Q: How does a small binder grip a site that mixes exposed hydrophobic side chains, charged groups and loop backbone open to hydrogen bonding? Here the target is a thioredoxin family protein from Pirellulaceae, and the binder has 82 residues.

Target: MMTLDRELSGDRLSIVHFWATWNNVDKLMDVELHALRPDFYDVVNFLSMDTDDSDAWDFIQSCQVLNLPALGFFKGQSHLDTLIGLGERHVLAQAIRQWIKAAGGEPDDAREPPS

Starting binder: QSYREFLEEQLRALKEQFRETGLIAFPRPPRDPADRRVWAEVNLEALEFLLENRDFEEGEYSEELREDLEEDRDAIREELAQ

Backbone model:
Amino acid sequence: MMTLDRELSGDRLSIVHFWATWNNVDKLMDVELHALRPDFYDVVNFLSMDTDDSDAWDFIQSCQVLNLPALGFFKGQSHLDTLIGLGERHVLAQAIRQWIKAAGGEPDDAREPPS
Amino acid sequence: QSYREFLEEQLRALKEQFRETGLIAFPRPPRDPADRRVWAEVNLEALEFLLENRDFEEGEYSEELREDLEEDRDAIREELAQ
């Protein structure tokens, strides 16, 4: 089992920052995501993946990661969407809230997303 | 469609995306070395666009982060000057 597959094995919403060392813009994405962690850490797994990892190619293609930075949204191992591009934290937060609501629609696991 | 036309179309789309959503993204460098110079030209334009249009103070980005991107810009400029 690949490391990311193990980290995605839970039933929580995960967001995966797809990055590469050739793209210093990913450092700006790290700043944005770090600013968001306090608001979401208890309901969202914040993960990352180096897209130049030799094991990553097929997974990257299946998630439609065309350009970087990118943010993948997952419920367990199920890919929900990929947001392409460096976004400001308020834009990213809105996307996270929308997926928390959509992914948490099961009766026994319903929690109010942050507003 | 040539590789250059493809990249230039992507750059145009990225600039339009930025105006609508604030999102900007960068294409992966090509595997084929013959395509590297075309990528460098288009990527330089994208990087200059980011540096001219992103508010680094609003994002609370450090001066080191801006310097890293400016170093990338300068390195690409040097590559293209050869």
């Amino acid at each position: 089992m690949m490391t990311l597959d193990r980290e995605l094995s839970g039933d929580r919403l995960s967001i995966v920052h797809f990055w590469a060392t050739w793209n210093n813009v990913d450092k700006l994405m790290d700043v944005e995501l770090h600013a968001l962690r306090p608001d979401f850490y208890d309901v969202v797994n914040f993960l990352s993946m180096d897209t130049d990892d030799s094991d990553a190619w097929d997974f990257i293609q299946s998630c439609q990661v065309l350009n970087l930075p990118a943010l993948g949204f997952f419920k367990g191992q199920s890919h929900l969407d990929t947001l392409i591009g460096l976004g400001e934290r308020h834009v990213l937060a809105q996307a996270i809230r929308q997926w928390i609501k959509a992914a948490g629609g099961e009766p026994d696991d319903a929690r109010e997303p942050p507003s | 469609q040539s590789y250059r036309e493809f990249l230039e179309e992507q750059l145009r789309a990225l600039k339009e995306q930025f105006r609508e959503t604030g999102l900007i993204a960068f294409p992966r460098p090509p595997r084929d070395p013959a395509d590297r110079r075309v990528w460098a030209e288009v990527n330089l334009e994208a990087l200059e666009f980011l540096l001219e249009n992103r508010d680094f103070e609003e994002g609370e980005y450090s001066e080191e982060l801006r310097e890293d991107l400016e170093e990338d810009r300068d390195a690409i400029r040097e590559e293209l000057a050869q």

A: It starts with a loop hydrogen-bonded to the backbone of target L68 and L86, and with helix 3 against target N24, V25, K27 and L28. All structures and binding changes here are computed predictions, not measurements. Each step mutates the working design, meaning the best binder so far.

Q: Loop residue I24 rests on target L86, and their backbones share a hydrogen bond. Which way does affinity move with I24A?

A: Downward, in the prediction. Alanine keeps the backbone bond but loses the packing, so some side-chain bulk probably helps here.

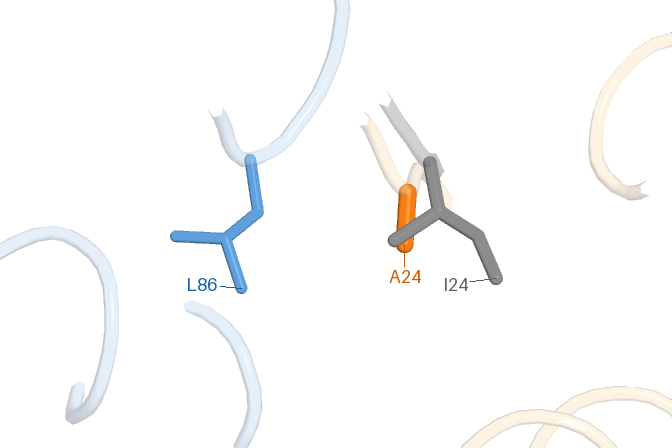
I24A beside target L86, with the old side chain gray, the new one orange and the target blue. Dashes in these pictures mark polar contacts in a single prediction; the text follows the consensus of the predictions, so the two can differ.

Q: Loop residue F26 touches target V25 and pairs backbones with target L68. Will F26W let the binder engage more strongly?

A: No, it is predicted to bind far less strongly. Tryptophan also reaches target W22 and N23, but binder R28 loses its bonds to target T51 and D52. The larger ring may displace the loop.

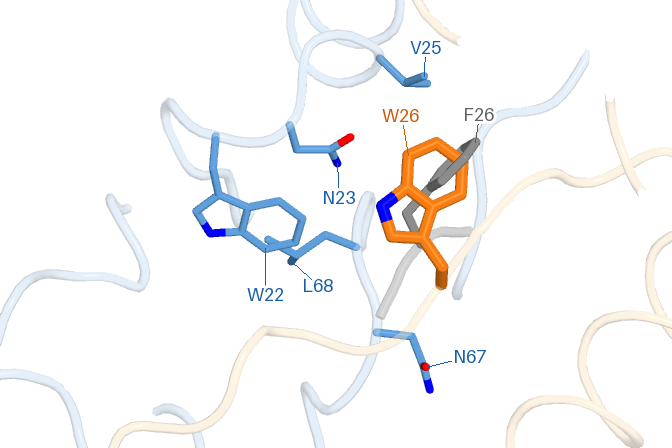
F26W with target W22, N23, V25, N67 and L68.

Q: In helix 3, L69 nestles against target N24, V25 and L28. Would L69R be expected to raise or lower binding?

A: Lower it greatly, with no reliable binding arrangement predicted. A long, charged side chain presumably fits badly against this largely hydrophobic patch.

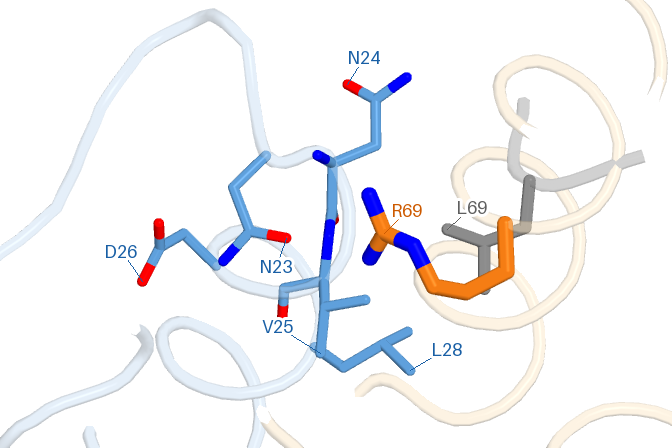
L69R laid onto the earlier design's pose, with target N23, N24, V25, D26 and L28.

Q: Loop residue P29 lies against target W22. Is P29L a good or bad idea?

A: Bad; predicted binding drops. Leucine still meets target W22, but binder R28 trades its partners for target W57, Q61 and V65. Proline's rigidity may help set the loop's shape.

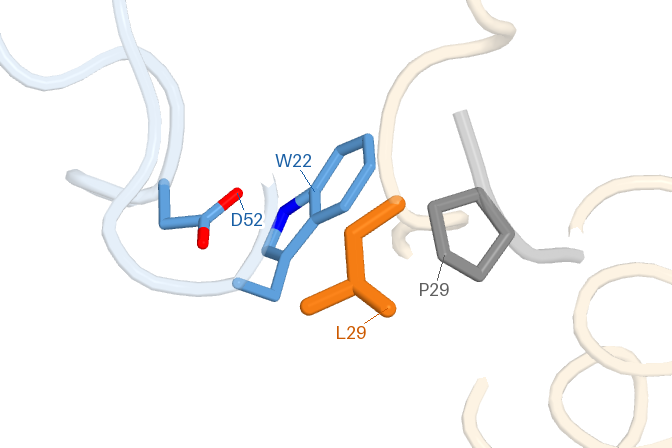
P29L with target W22 and D52.

Q: D72, in helix 3, hydrogen-bonds to target N24. Where does D72I take affinity?

A: Far downward, as modelled. Isoleucine touches target N24 and V25 but cannot make that bond, and binder R54 loses its salt bridge to target E32. The target's asparagine seems to need a polar partner here.

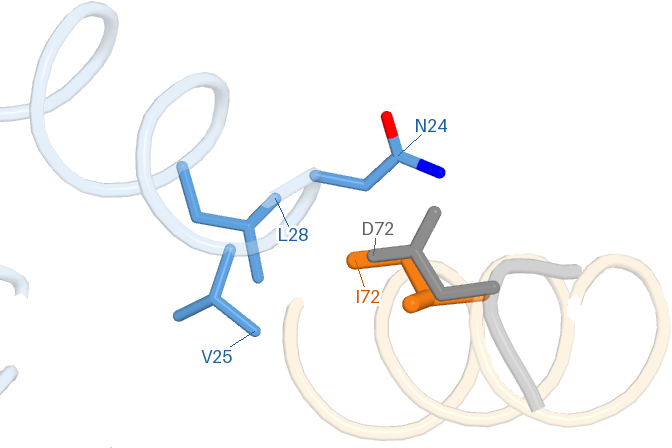
D72I with target N24, V25 and L28, the old binder laid onto the new pose.

Q: Back at L69, on target N24, V25 and L28, will L69E strengthen engagement?

A: No, predicted binding is much weaker, and the binder again cannot be placed reliably. Both charges fail, suggesting that the cost lies in burying a charge where leucine fits.

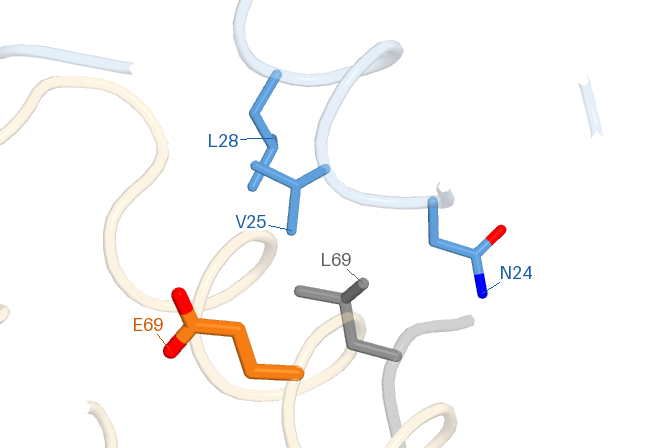
L69E with target N24, V25 and L28.

Q: K15, in helix 1, has no lasting target contact. Should K15R raise or lower binding?

A: Raise it, the prediction says, so K15R enters the working design. Arginine makes no stable contact either. Binder L23 gains target G85 while binder I24 stops packing against target L86, which does not clearly explain the gain.

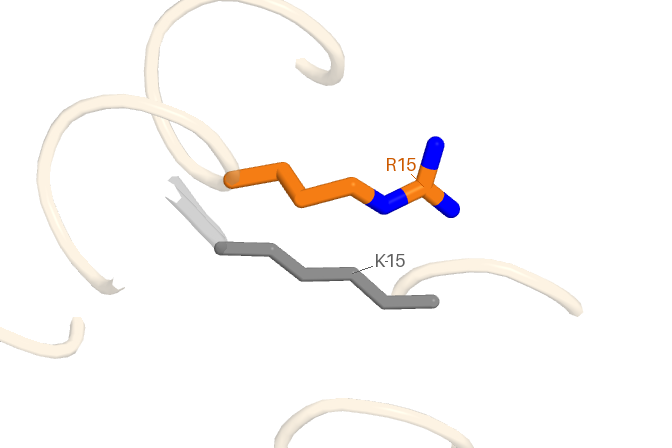
K15R, with no target residue close enough to draw.

Q: I24 now has just its backbone bond to target L86. Is I24V a good or bad idea?

A: Neither, really. Predicted binding holds steady, so isoleucine stays. The bond survives, and branched valine may support the loop in a way alanine cannot.

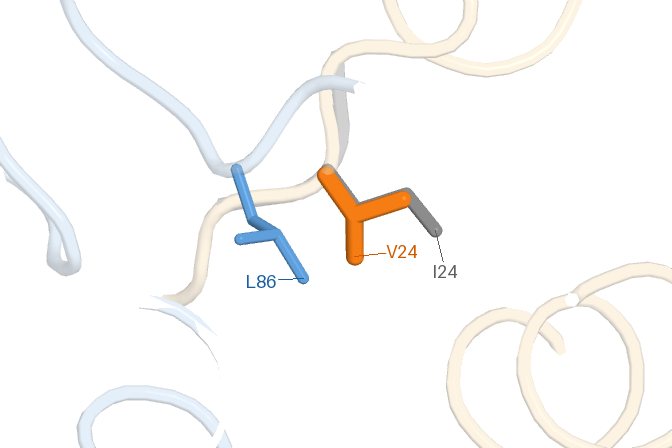
I24V with target L86.

Q: A46, in helix 2, lacks a steady target partner. Which way does affinity go with A46M?

A: Upward, as computed, and A46M is carried forward. Methionine also lacks a steady partner. It might improve the binder's internal packing, but the contacts give no explanation.

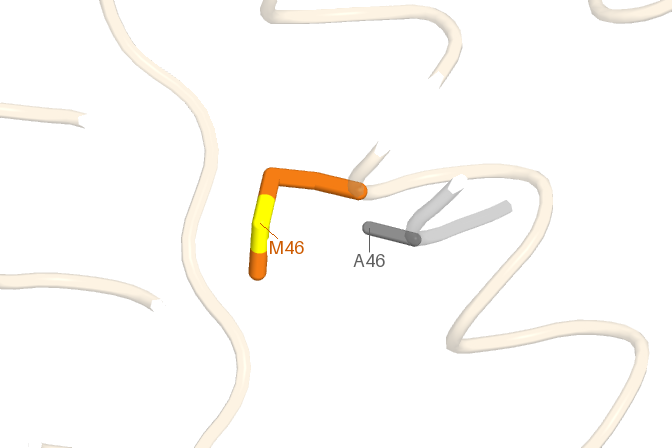
A46M, with no target residue near enough to show.

Q: Loop residue R28 lies on target W22, hydrogen-bonds to target T51 and forms a salt bridge with target D52. Will R28L tighten the grip?

A: No, it is predicted to loosen it. Leucine settles against target L66 and L68 instead, which apparently cannot repay the lost interactions.

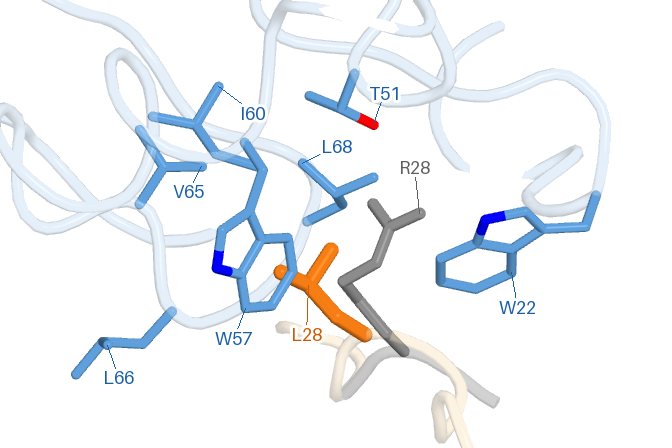
R28L with target W22, T51, W57, I60, V65, L66 and L68.

Q: Would R28N, replacing that same arginine, raise or lower binding?

A: Lower it, by prediction. Asparagine hydrogen-bonds to the backbone of target L66 but loses arginine's partners. It is polar, yet probably too short to reach them.

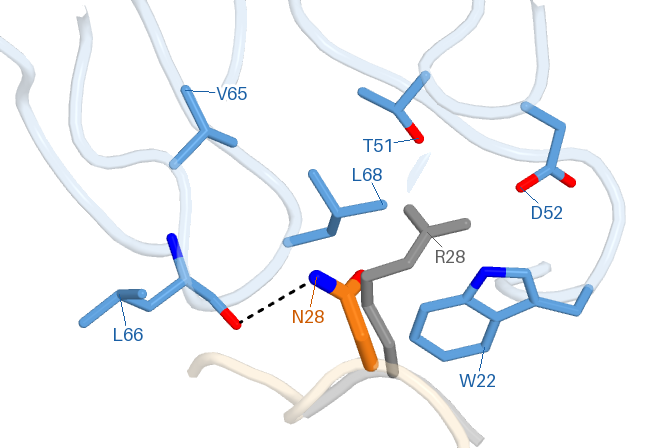
R28N with target W22, T51, D52, V65, L66 and L68.

Q: N43, in helix 2, makes no consistent target contact. Is N43Q a good or bad idea?

A: Neither; modelled binding is about level, and asparagine stays. Contacts shuffle elsewhere, but the longer amide still finds no target partner.

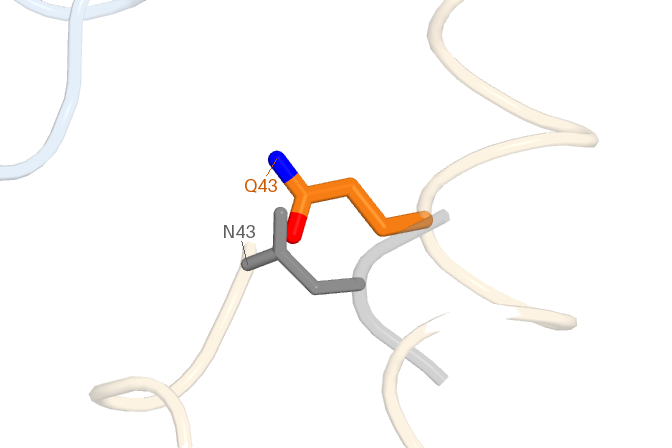
N43Q, with no target residue close enough to draw.

Q: L14, in helix 1, only grazes target N67. Where does affinity move with L14I?

A: Essentially nowhere in the prediction, so leucine stays. Isoleucine sits more firmly on target N67, but lost contacts with target L83, I84 and T51 may offset that.

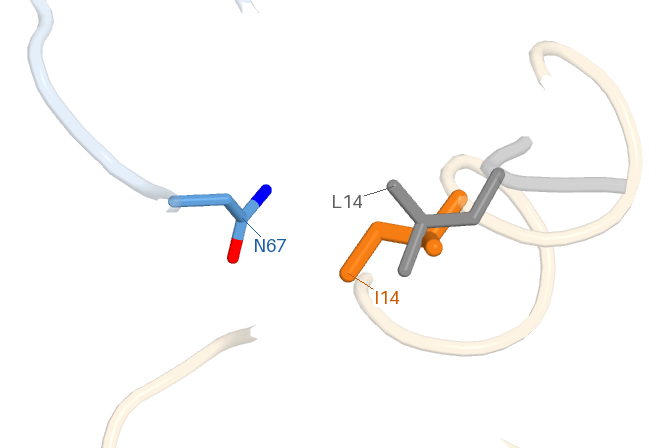
L14I with target N67.

Q: D68, in helix 3, forms a salt bridge with target K27. Will D68A let the binder engage more strongly?

A: Yes, predicted binding strengthens, and D68A joins the working design. Alanine rests on target N24 and the binder shifts position. Binder L14, F26 and R28 gain target N67, W22 and W57 respectively, while contacts along target L83 to G85 are lost. The small side chain may permit a fit worth more than the salt bridge.

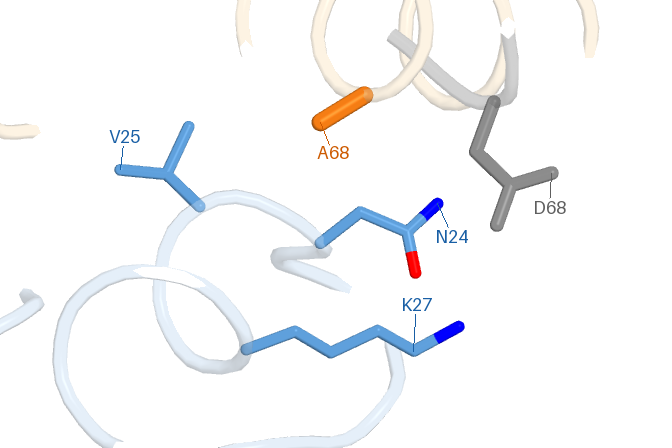
D68A with target N24, V25 and K27.

Q: In this pose, I24 touches target V25 and keeps its backbone bond to target L86. Would I24V now raise or lower binding?

A: Neither; expected binding is about unchanged, so isoleucine remains. Valine preserves both contacts and again seems large enough.

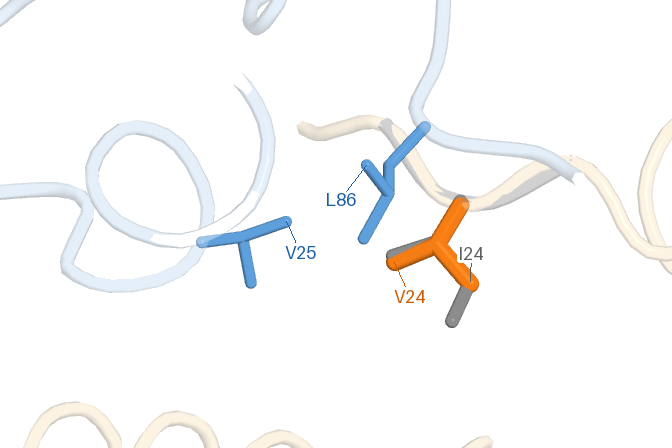
I24V with target V25 and L86.

Q: Loop residue P27 brushes target W22, L66 and N67. Is P27R a good or bad idea?

A: Neither; predicted binding holds, and proline stays. Arginine only skims the same residues, so its charge probably finds little use.

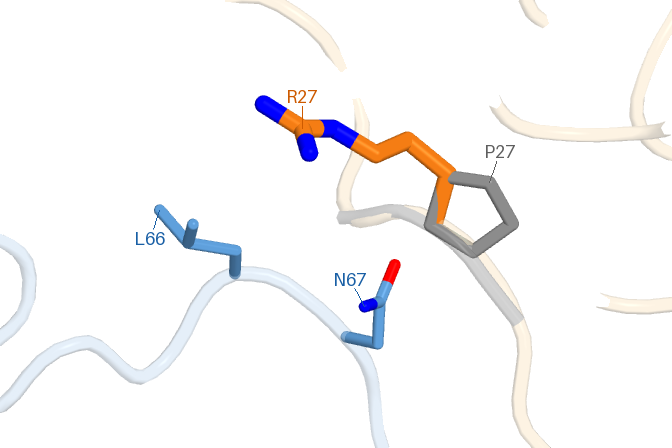
P27R with target L66 and N67.

Q: Loop residue P30 is in faint contact with target W57. Which way does P30A move affinity?

A: It stays put, as computed, and the mutation is not kept. Alanine's contact is equally faint, suggesting that this proline matters less than binder P29.

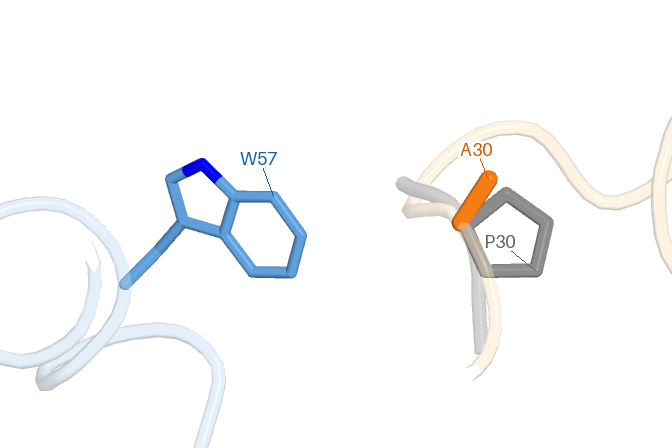
P30A with target W57.

Q: F26 now meets target W22 and V25 and still pairs backbones with target L68. Will F26L strengthen engagement?

A: No, predicted strength is similar, so phenylalanine stays. Leucine keeps the bond and target W22, while target V25 loses this contact but gains binder L69. An aromatic ring appears dispensable in this pose.

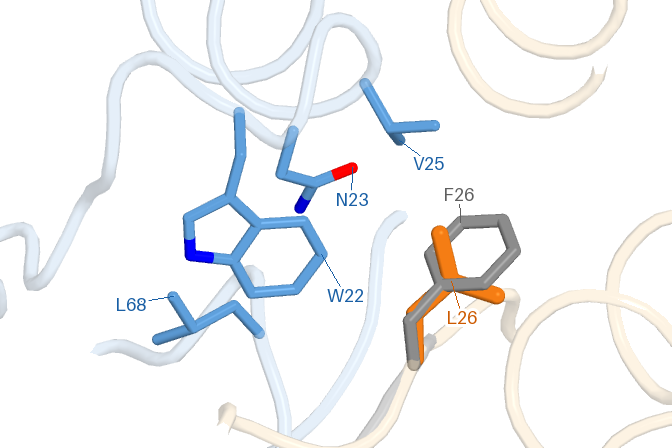
F26L with target W22, N23, V25 and L68.

Q: R28 now hydrogen-bonds to the target backbone at T51, V65 and L66, and lies against target W57, I60 and V65 through L68. Would R28Q raise or lower binding?

A: Neither, by prediction, so arginine remains. Glutamine packs less widely but still bonds to target T51, V65 and L66. Reach and hydrogen bonding may matter more than charge, though the leucine and asparagine results come from before the pose shift.

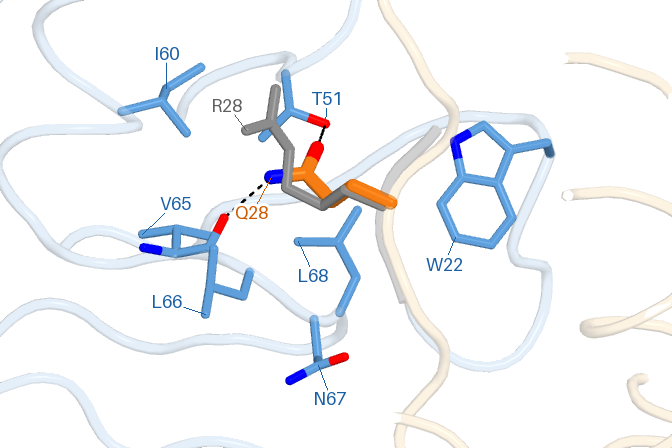
R28Q with target W22, T51, I60, V65, L66, N67 and L68.

Q: Which design comes out best?

A: The one carrying K15R, A46M and D68A. It is predicted to bind far better than the start, with a confidently modelled interface.

Final binder: QSYREFLEEQLRALREQFRETGLIAFPRPPRDPADRRVWAEVNLEMLEFLLENRDFEEGEYSEELREALEEDRDAIREELAQ

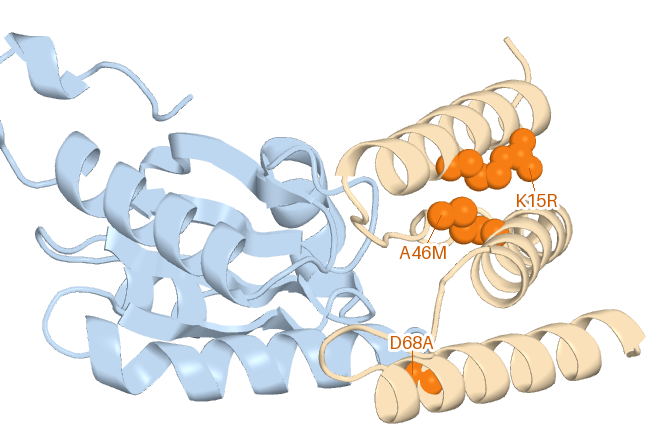
The final complex, with the target pale blue, the binder pale orange and the side chains changed from the start as orange spheres.

Q: So what does this target want from a binder?

A: The predictions favor a loop whose backbone at positions 24, 26 and 28 pairs with target L86, L68 and L66. On that loop they favor a branched hydrophobic residue at 24, phenylalanine or leucine at 26, a long hydrogen-bonding side chain at 28, and proline at 29 against target W22.

In helix 3, they favor small alanine at 68, hydrophobic leucine at 69, and aspartate at 72 to bond with target N24. Binder R15 and M46 are preferred too, apparently indirectly. They argue against alanine at 24, tryptophan at 26, leucine or asparagine at 28, leucine at 29, either charge at 69, and hydrophobic isoleucine at 72.